Scientist: Our target is an antibiotic biosynthesis monooxygenase from Pseudomonas syringae, and the binder is a 78-residue minibinder.

The target sequence: MSTQAKPIVLIAVLNAKTGKEAALKEALLALVEPTRAEPGNIEYVLFEKRDEAGTFYMRECFENQAALDAHVATAHYQQFAAVGGELFAQAPQLIFLDPVSD

The starting binder: SRREAYEELKRLLEKHGLEKQGFVPLDQLERLLDEIAELEKTAGDDPDKQRRLARLRRQFDENIKQATRIATILIKNQ

Structure prediction before any mutation:
């Protein structure tokens, strides 16, 4: 019998196009509360890199792969995805992590 | 192969007009493929290079899997 599916932990790195820093921040902030309301979301925290306006990190944790898939399918994710090309300097980097501490 | 998976994802995104939405890191994936190919040619028996190669392969494999799932879900919800 397999163990319980392990959580999906990642940091997304997001860089705004020149001149789009505030717009990207606003769009990312709009994702926070709806994402936290998703049943499978464990953590969703937005950071802006100190002294580098327009560079953001989203620390994310979902219960399992199905929860991450459900997140991508939400209206709030789809709405953000539709405007990402206007806001990002390049595609987000996704850094998947294994928890090593309790 | 990893190149085949990348090319299939790229074709899928281009077919559905999603490559410019920016959620799938095609450039990052291609850079990983190029670095993997370089190390496959040059690493030989060097244990540090072999460990780096294994890490890059895992990174590519996780990213291509997640990128493909994201692309599939975005296409389904167009």
């Amino acid at each position: 019998m397999s163990t319980q599916a392990k959580p999906i932990v990642l940091i997304a790195v997001l860089n705004a196009k020149t001149g789009k820093e505030a717009a990207l921040k606003e769009a990312l902030l709009a994702l926070v509360e709806p994402t936290r309301a998703e049943p499978g979301n464990i953590e969703y925290v937005l950071f802006e890199k100190r002294d580098e306006a327009g560079t953001f990190y989203m620390r994310e944790c979902f219960e399992n792969q199905a929860a991450l898939d459900a997140h991508v399918a939400t209206a709030h994710y789809q709405q953000f995805a539709a405007v990402g090309g206007e806001l990002f300097a390049q595609a987000p980097q996704l850094i998947f992590l294994d928890p090593v501490s309790d | 192969s990893r190149r085949e998976a990348y090319e299939e994802l790229k074709r899928l995104l281009e077919k559905h007009g999603l490559e410019k939405q920016g959620f799938v890191p095609l450039d990052q994936l291609e850079r990983l493929l190029d670095e993997i190919a370089e190390l496959e040619k040059t690493a030989g028996d060097d244990p540090d290079k072999q460990r780096r190669l294994a890490r890059l392969r895992r990174q590519f494999d996780e990213n291509i899997k997640q990128a493909t799932r994201i692309a599939t879900i975005l296409i389904k919800n167009q």

What is the site like?

Colleague: It spans a helical surface from Gln65 to Gly85, a loop bearing Phe88, and a strand carrying Leu94 and Phe96. The binder meets it with its third helix and the loop around its Phe23. Every structure and effect we discuss is a prediction, with no binding measurement behind it.

Scientist: Each step mutates the template, the best binder so far. What does Asn63 to Met do?

Colleague: Asn63, in helix 3, grazes the target's Leu94 and Phe96. The mutation is predicted to be neutral, so the template stays. Methionine finds no lasting partner, and contacts gained and lost elsewhere may cancel.

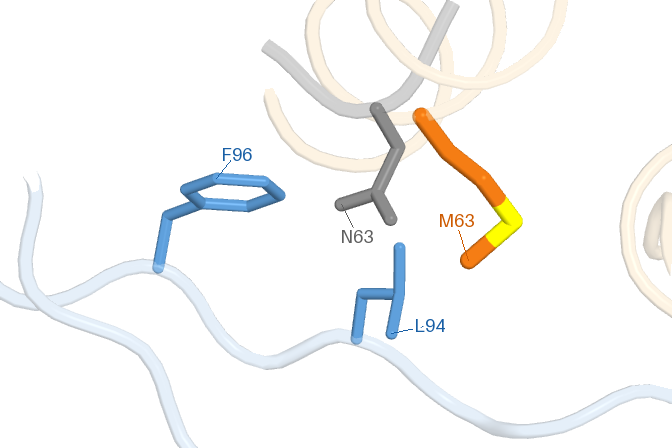
Binder Asn63 to Met, with the old side chain gray, the new one orange, and target Leu94 and Phe96 blue. In every panel, a dashed line is a polar contact in that particular model; the text follows the consensus of the predictions, so the two can differ.

Scientist: And Val24 to Pro, in the loop?

Colleague: Val24 only brushes target Ala91. Proline is predicted to be harmless, but isn't kept. It has no stable contact, though binder Asp27 now meets Ala91.

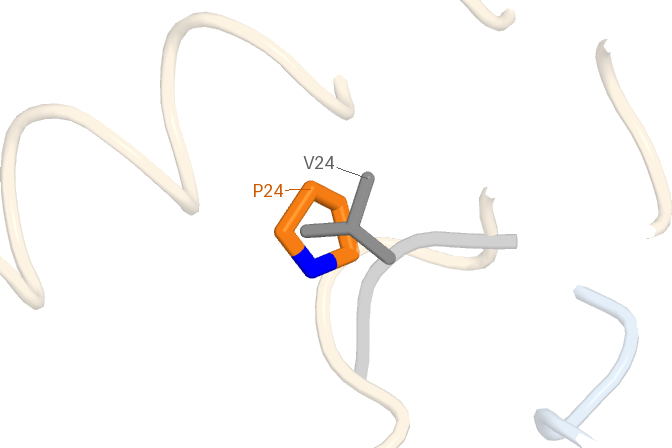
Binder Val24 to Pro, with no target residue close enough to draw.

Scientist: What about Gln21 to Phe, Ile70 to Leu and Ile73 to Val together?

Colleague: In the loop, Gln21 hydrogen-bonds backbone to backbone with target Gly85. Both isoleucines, in helix 3, rest on target Val72, and Ile73 also covers Asp69 and Ala73. The combination is predicted to be deleterious. The backbone bond survives and Leu70 adds target Tyr77, but the shorter Val73 loses Asp69. That loss may matter, though no mutation is isolated.

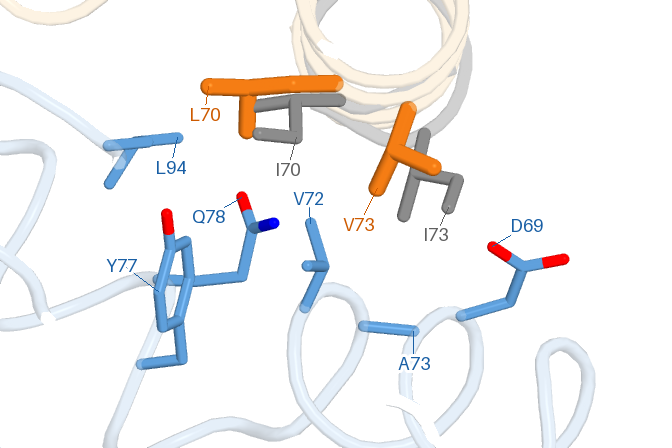
Binder Ile73 to Val and Ile70 to Leu near target Asp69, Val72, Ala73 and Tyr77.

Scientist: How about Val24 to Leu, Gln28 to Phe and Arg69 to Gln?

Colleague: Val24 skims target Ala91, and Gln28, in helix 2, skims Pro92 through Leu94. Arg69, in helix 3, lies against target Gln65 and forms a salt bridge with Asp69. This step is predicted to be very harmful. No reliable binding arrangement emerges. Removing the charge pair is a plausible cause, but the other mutations could contribute.

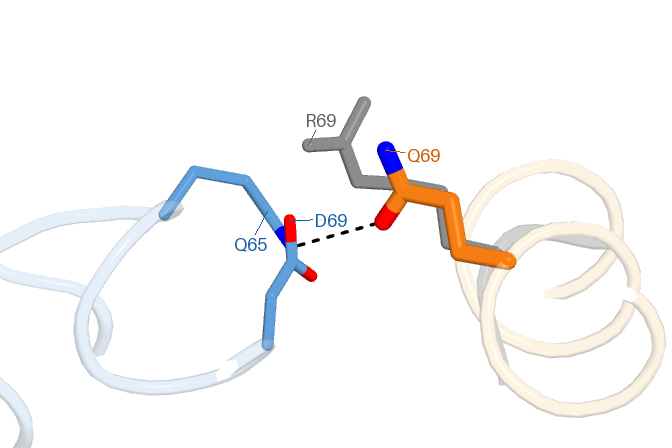
Binder Arg69 to Gln beside target Gln65 and Asp69.

Scientist: Does Leu13 to Ile change anything?

Colleague: Leu13 sits in helix 1 without a lasting target contact. The swap is predicted to be neutral and isn't retained. Isoleucine makes none either, and presumably fills a similar hydrophobic role.

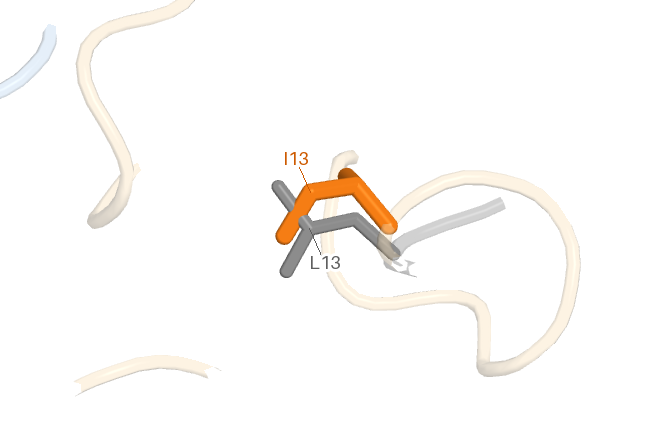
Binder Leu13 to Ile, with no target residue nearby.

Scientist: Asn77 to Ser, at the end of helix 3?

Colleague: Asn77 leans on target Gln78. Serine is predicted to be harmless, leaving the template unchanged. It hydrogen-bonds to that glutamine, perhaps an even trade for the packing.

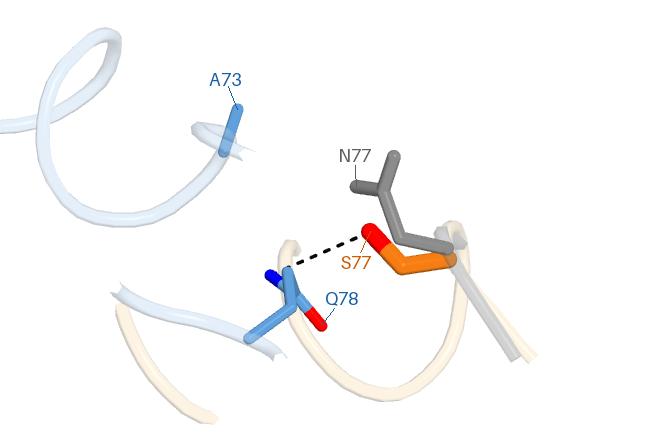
Binder Asn77 to Ser near target Ala73 and Gln78.

Scientist: Suppose we combine Gln21 to Glu, Ile73 to Val and Asn77 to Thr.

Colleague: Gln21 bonds to the backbone of target Gly85, Ile73 covers Asp69, Val72 and Ala73, and Asn77 meets Gln78. Together the mutations are predicted to be strongly deleterious. The binder's placement becomes too uncertain to read contacts from. Val73 also appears in an earlier harmful step, which makes it a suspect, but only that.

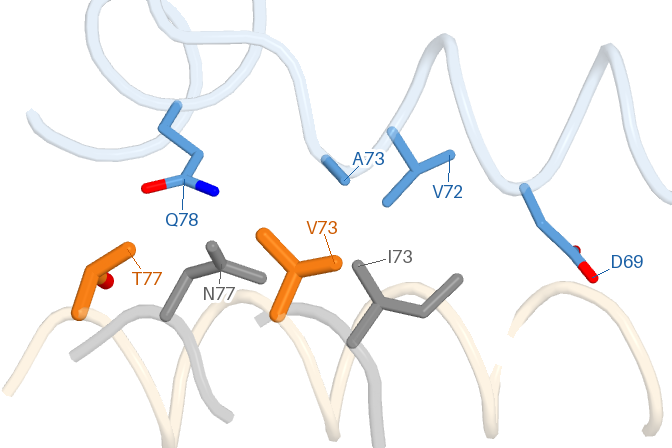
Binder Ile73 to Val and Asn77 to Thr with target Asp69, Val72, Ala73 and Gln78.

Scientist: What happens with Phe23 to Gly?

Colleague: This loop residue nestles among the target's Tyr77, Phe80, Ala81 and Phe88. Surprisingly, removing its ring is predicted to be neutral, and the template stands. Glycine only grazes Tyr77, but its neighbors may compensate: binder Gln21 exchanges its Gly85 bond for packing against target Ala81 and Ala82, while binder Gly22 forms a backbone hydrogen bond with Ala81.

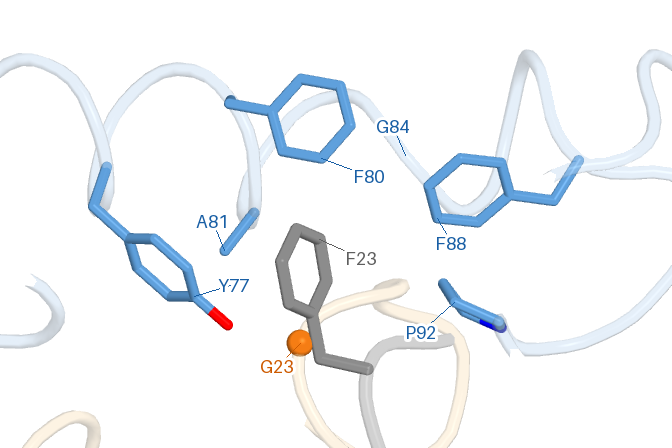
Binder Phe23 to Gly among target Tyr77, Phe80, Ala81 and Phe88.

Scientist: And Gln66 to Leu, in helix 3?

Colleague: Gln66 hydrogen-bonds to target Gln65 and lies against Phe96. Leucine is predicted to be harmful. It reaches target Leu68, Leu94 and Phe96, but its side chain cannot hydrogen-bond, and binder Asn77 loses target Gln78. The added hydrophobic contact apparently doesn't repay those losses.

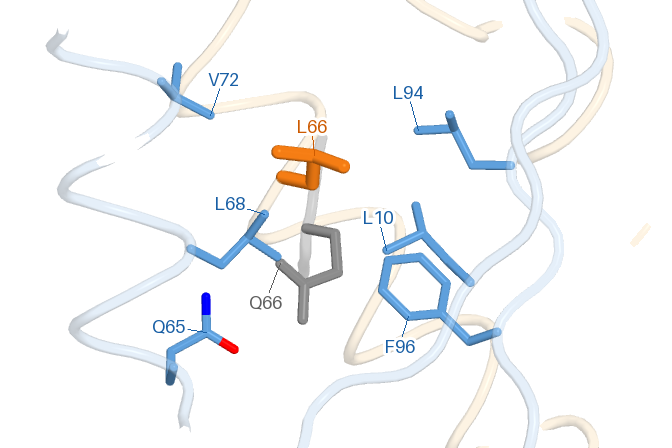
Binder Gln66 to Leu near target Gln65, Leu68, Leu94 and Phe96.

Scientist: What of Glu62 to Trp, Gln66 to Val and Arg69 to Asn, along that helix?

Colleague: Glu62 and Gln66 touch target Phe96, Gln66 bonds to Gln65, and Arg69 pairs with Asp69. Replacing them is predicted to be severely deleterious. The complex has no trustworthy geometry, possibly because the hydrogen bond and salt bridge are given up at once.

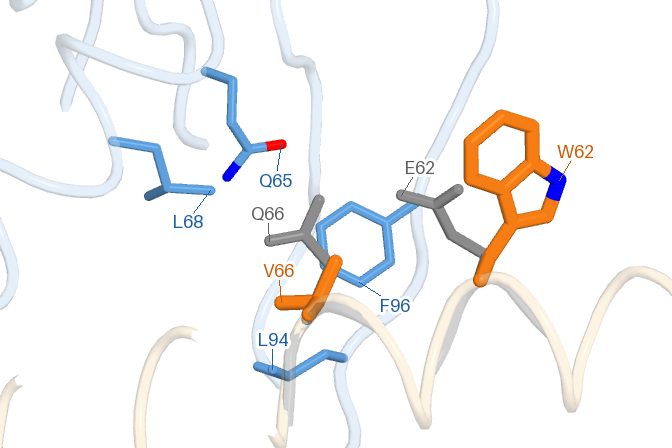
Binder Gln66 to Val and Glu62 to Trp, overlaid on the template's pose, with target Gln65, Leu68, Leu94 and Phe96.

Scientist: Back in the loop, how does Phe23 to Met fare?

Colleague: The ring occupies the target patch of Tyr77, Phe80, Ala81 and Phe88. Methionine is predicted to be beneficial, and enters the template. It keeps those partners and adds Pro92, while binder Gln28 hydrogen-bonds to the backbone of target Ala91. A flexible hydrophobic chain may fit here better than a rigid ring.

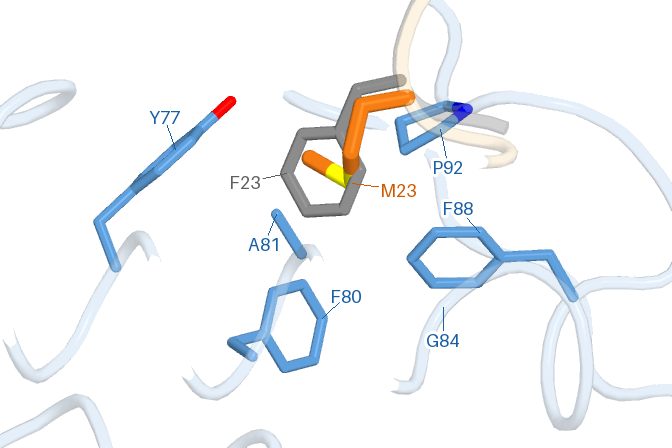
Binder Phe23 to Met among target Tyr77, Phe80, Ala81, Phe88 and Pro92.

Scientist: Then Ala54 to Arg, Ile70 to Thr and Thr72 to Lys?

Colleague: All lie in helix 3, and only Ile70 steadily touches the target, at Val72. The set is predicted to be helpful and is carried forward. Thr70 just brushes target Val72 and Tyr77, Arg54 and Lys72 have no lasting partners, and binder Gln66 gains target Leu68. A more polar surface might suit the helix, but no single mutation earns the credit.

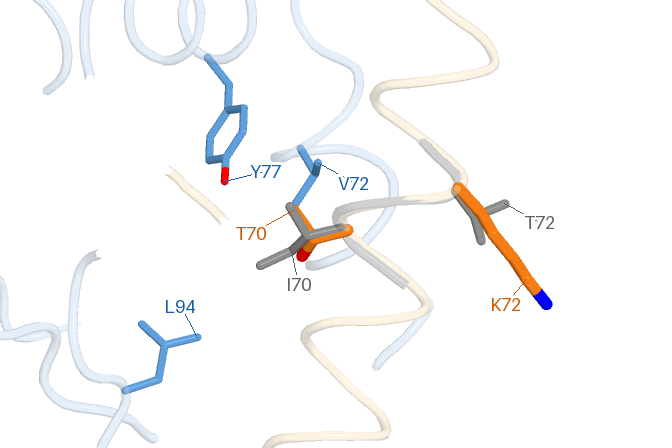
Binder Ile70 to Thr and Thr72 to Lys with target Val72, Tyr77 and Leu94.

Scientist: What about reversing a charge, Lys65 to Glu?

Colleague: This helix 3 lysine has no stable target contact. The reversal is predicted to be beneficial, so the template takes it. Glutamate has none either, and the contacts don't explain the gain.

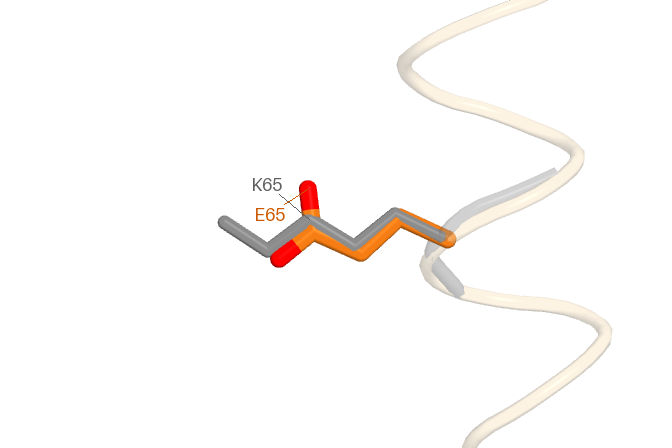
Binder Lys65 to Glu, with no target residue close by.

Scientist: And Gln21 to Phe, Asn63 to Val and Arg69 to Tyr?

Colleague: In this template Gln21 bonds to the backbones of target Ala81 and Gly85, Asn63 skims Leu94 and Phe96, and Arg69 meets Gln65 and pairs with Asp69. The step is predicted to be very harmful. Val63 settles against Phe96, but Phe21 loses its bonds, Tyr69 touches target Asp69 and Val72 without a salt bridge, and binder Ile73 slips off Asp69 and Ala73. Packing seems a poor substitute for these polar links.

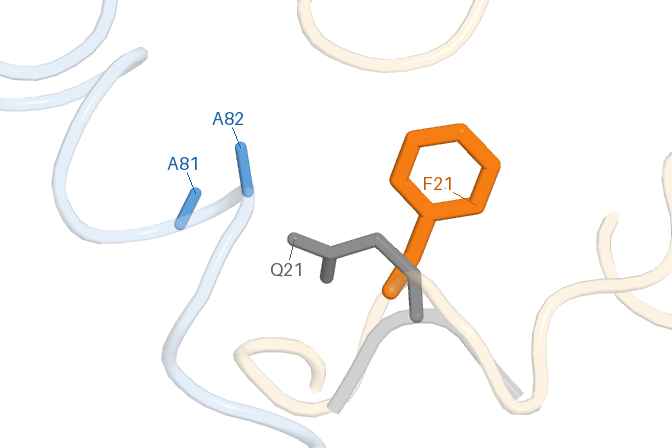
Binder Gln21 to Phe near target Ala81 and Ala82.

Scientist: Gln59 to Asp, in helix 3?

Colleague: Gln59 lightly touches target Gln93. Aspartate is predicted to be deleterious. It holds no target contact, but so small a loss explains little; its low helix propensity may contribute.

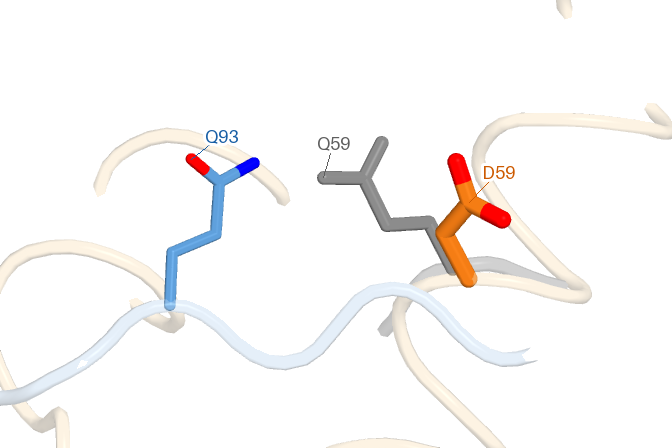
Binder Gln59 to Asp beside target Gln93.

Scientist: How does Lys76 to Ala turn out?

Colleague: Lys76, late in helix 3, doesn't steadily engage the target. Trimming it is predicted to be neutral, and lysine stays. Alanine is equally uninvolved, which probably explains the indifference.

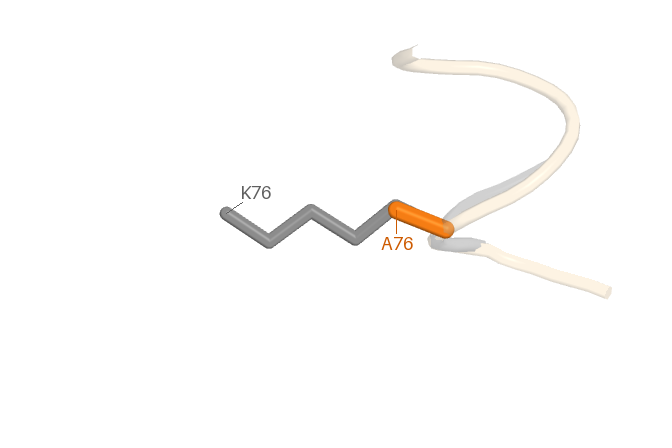
Binder Lys76 to Ala, with no target residue within drawing distance.

Scientist: What about Tyr6 to Leu, Leu13 to Val and Gln21 to Thr?

Colleague: The first two, in helix 1, lack stable target contacts, while Gln21 bonds to target Ala81 and Gly85. This combination is predicted to be helpful and becomes the template. Thr21 rests against Ala81 and keeps the backbone bond to Gly85, which binder Lys20 now also bonds through its backbone. The loop may sit more snugly, though Leu6 and Val13 could contribute without engaging the target.

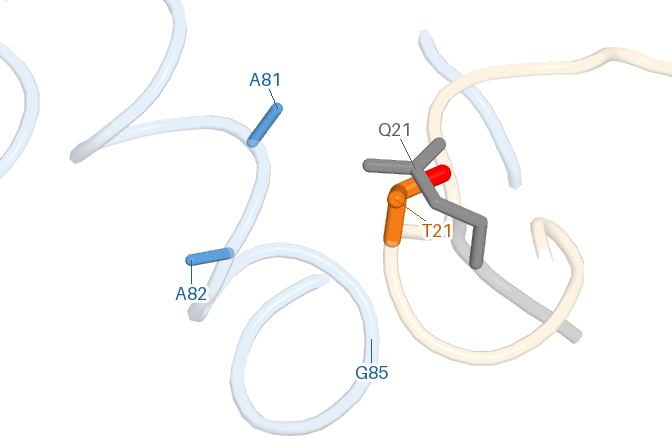
Binder Gln21 to Thr with target Ala81, Ala82 and Gly85.

Scientist: Which design is best overall?

Colleague: That one, predicted to be far better than the start. It carries Tyr6 to Leu, Leu13 to Val, Gln21 to Thr, Phe23 to Met, Ala54 to Arg, Lys65 to Glu, Ile70 to Thr and Thr72 to Lys, and its interface is modelled with confidence.

Its sequence: SRREALEELKRLVEKHGLEKTGMVPLDQLERLLDEIAELEKTAGDDPDKQRRLRRLRRQFDENIEQATRTAKILIKNQ

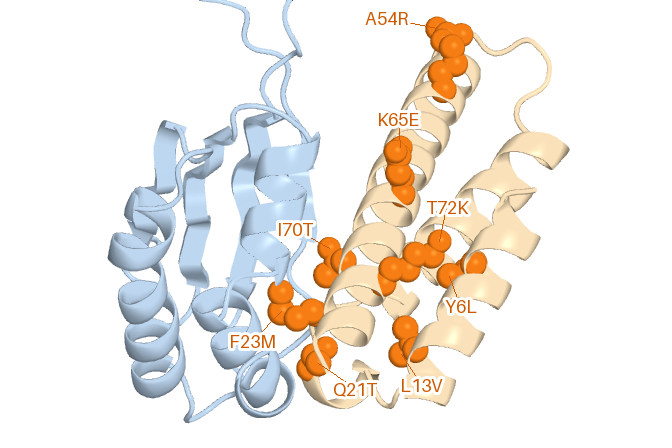
The final complex, with the target pale blue, the binder pale orange and side chains that differ from the start as orange spheres.

Scientist: So what does this target want from a binder?

Colleague: The predictions favor a loop whose backbone, at binder positions 20 and 21, hydrogen-bonds to target Gly85, with Thr21 against Ala81. At position 23 they favor flexible, hydrophobic methionine for the target's Tyr77, Phe80, Ala81, Phe88 and Pro92, although glycine does about as well as phenylalanine.

Along helix 3, they favor Glu62 against target Phe96, a polar Gln66 bonding to target Gln65, and a positive Arg69 paired with target Asp69. Hydrophobic Ile73 covers target Val72 and Ala73, and a small polar residue at 77, asparagine or serine, meets target Gln78.

They disfavor leucine at binder position 66 and aspartate at 59. Replacing Arg69, shortening Ile73 to valine or putting phenylalanine or glutamate at 21 also looks risky, though that evidence comes only from combined mutations.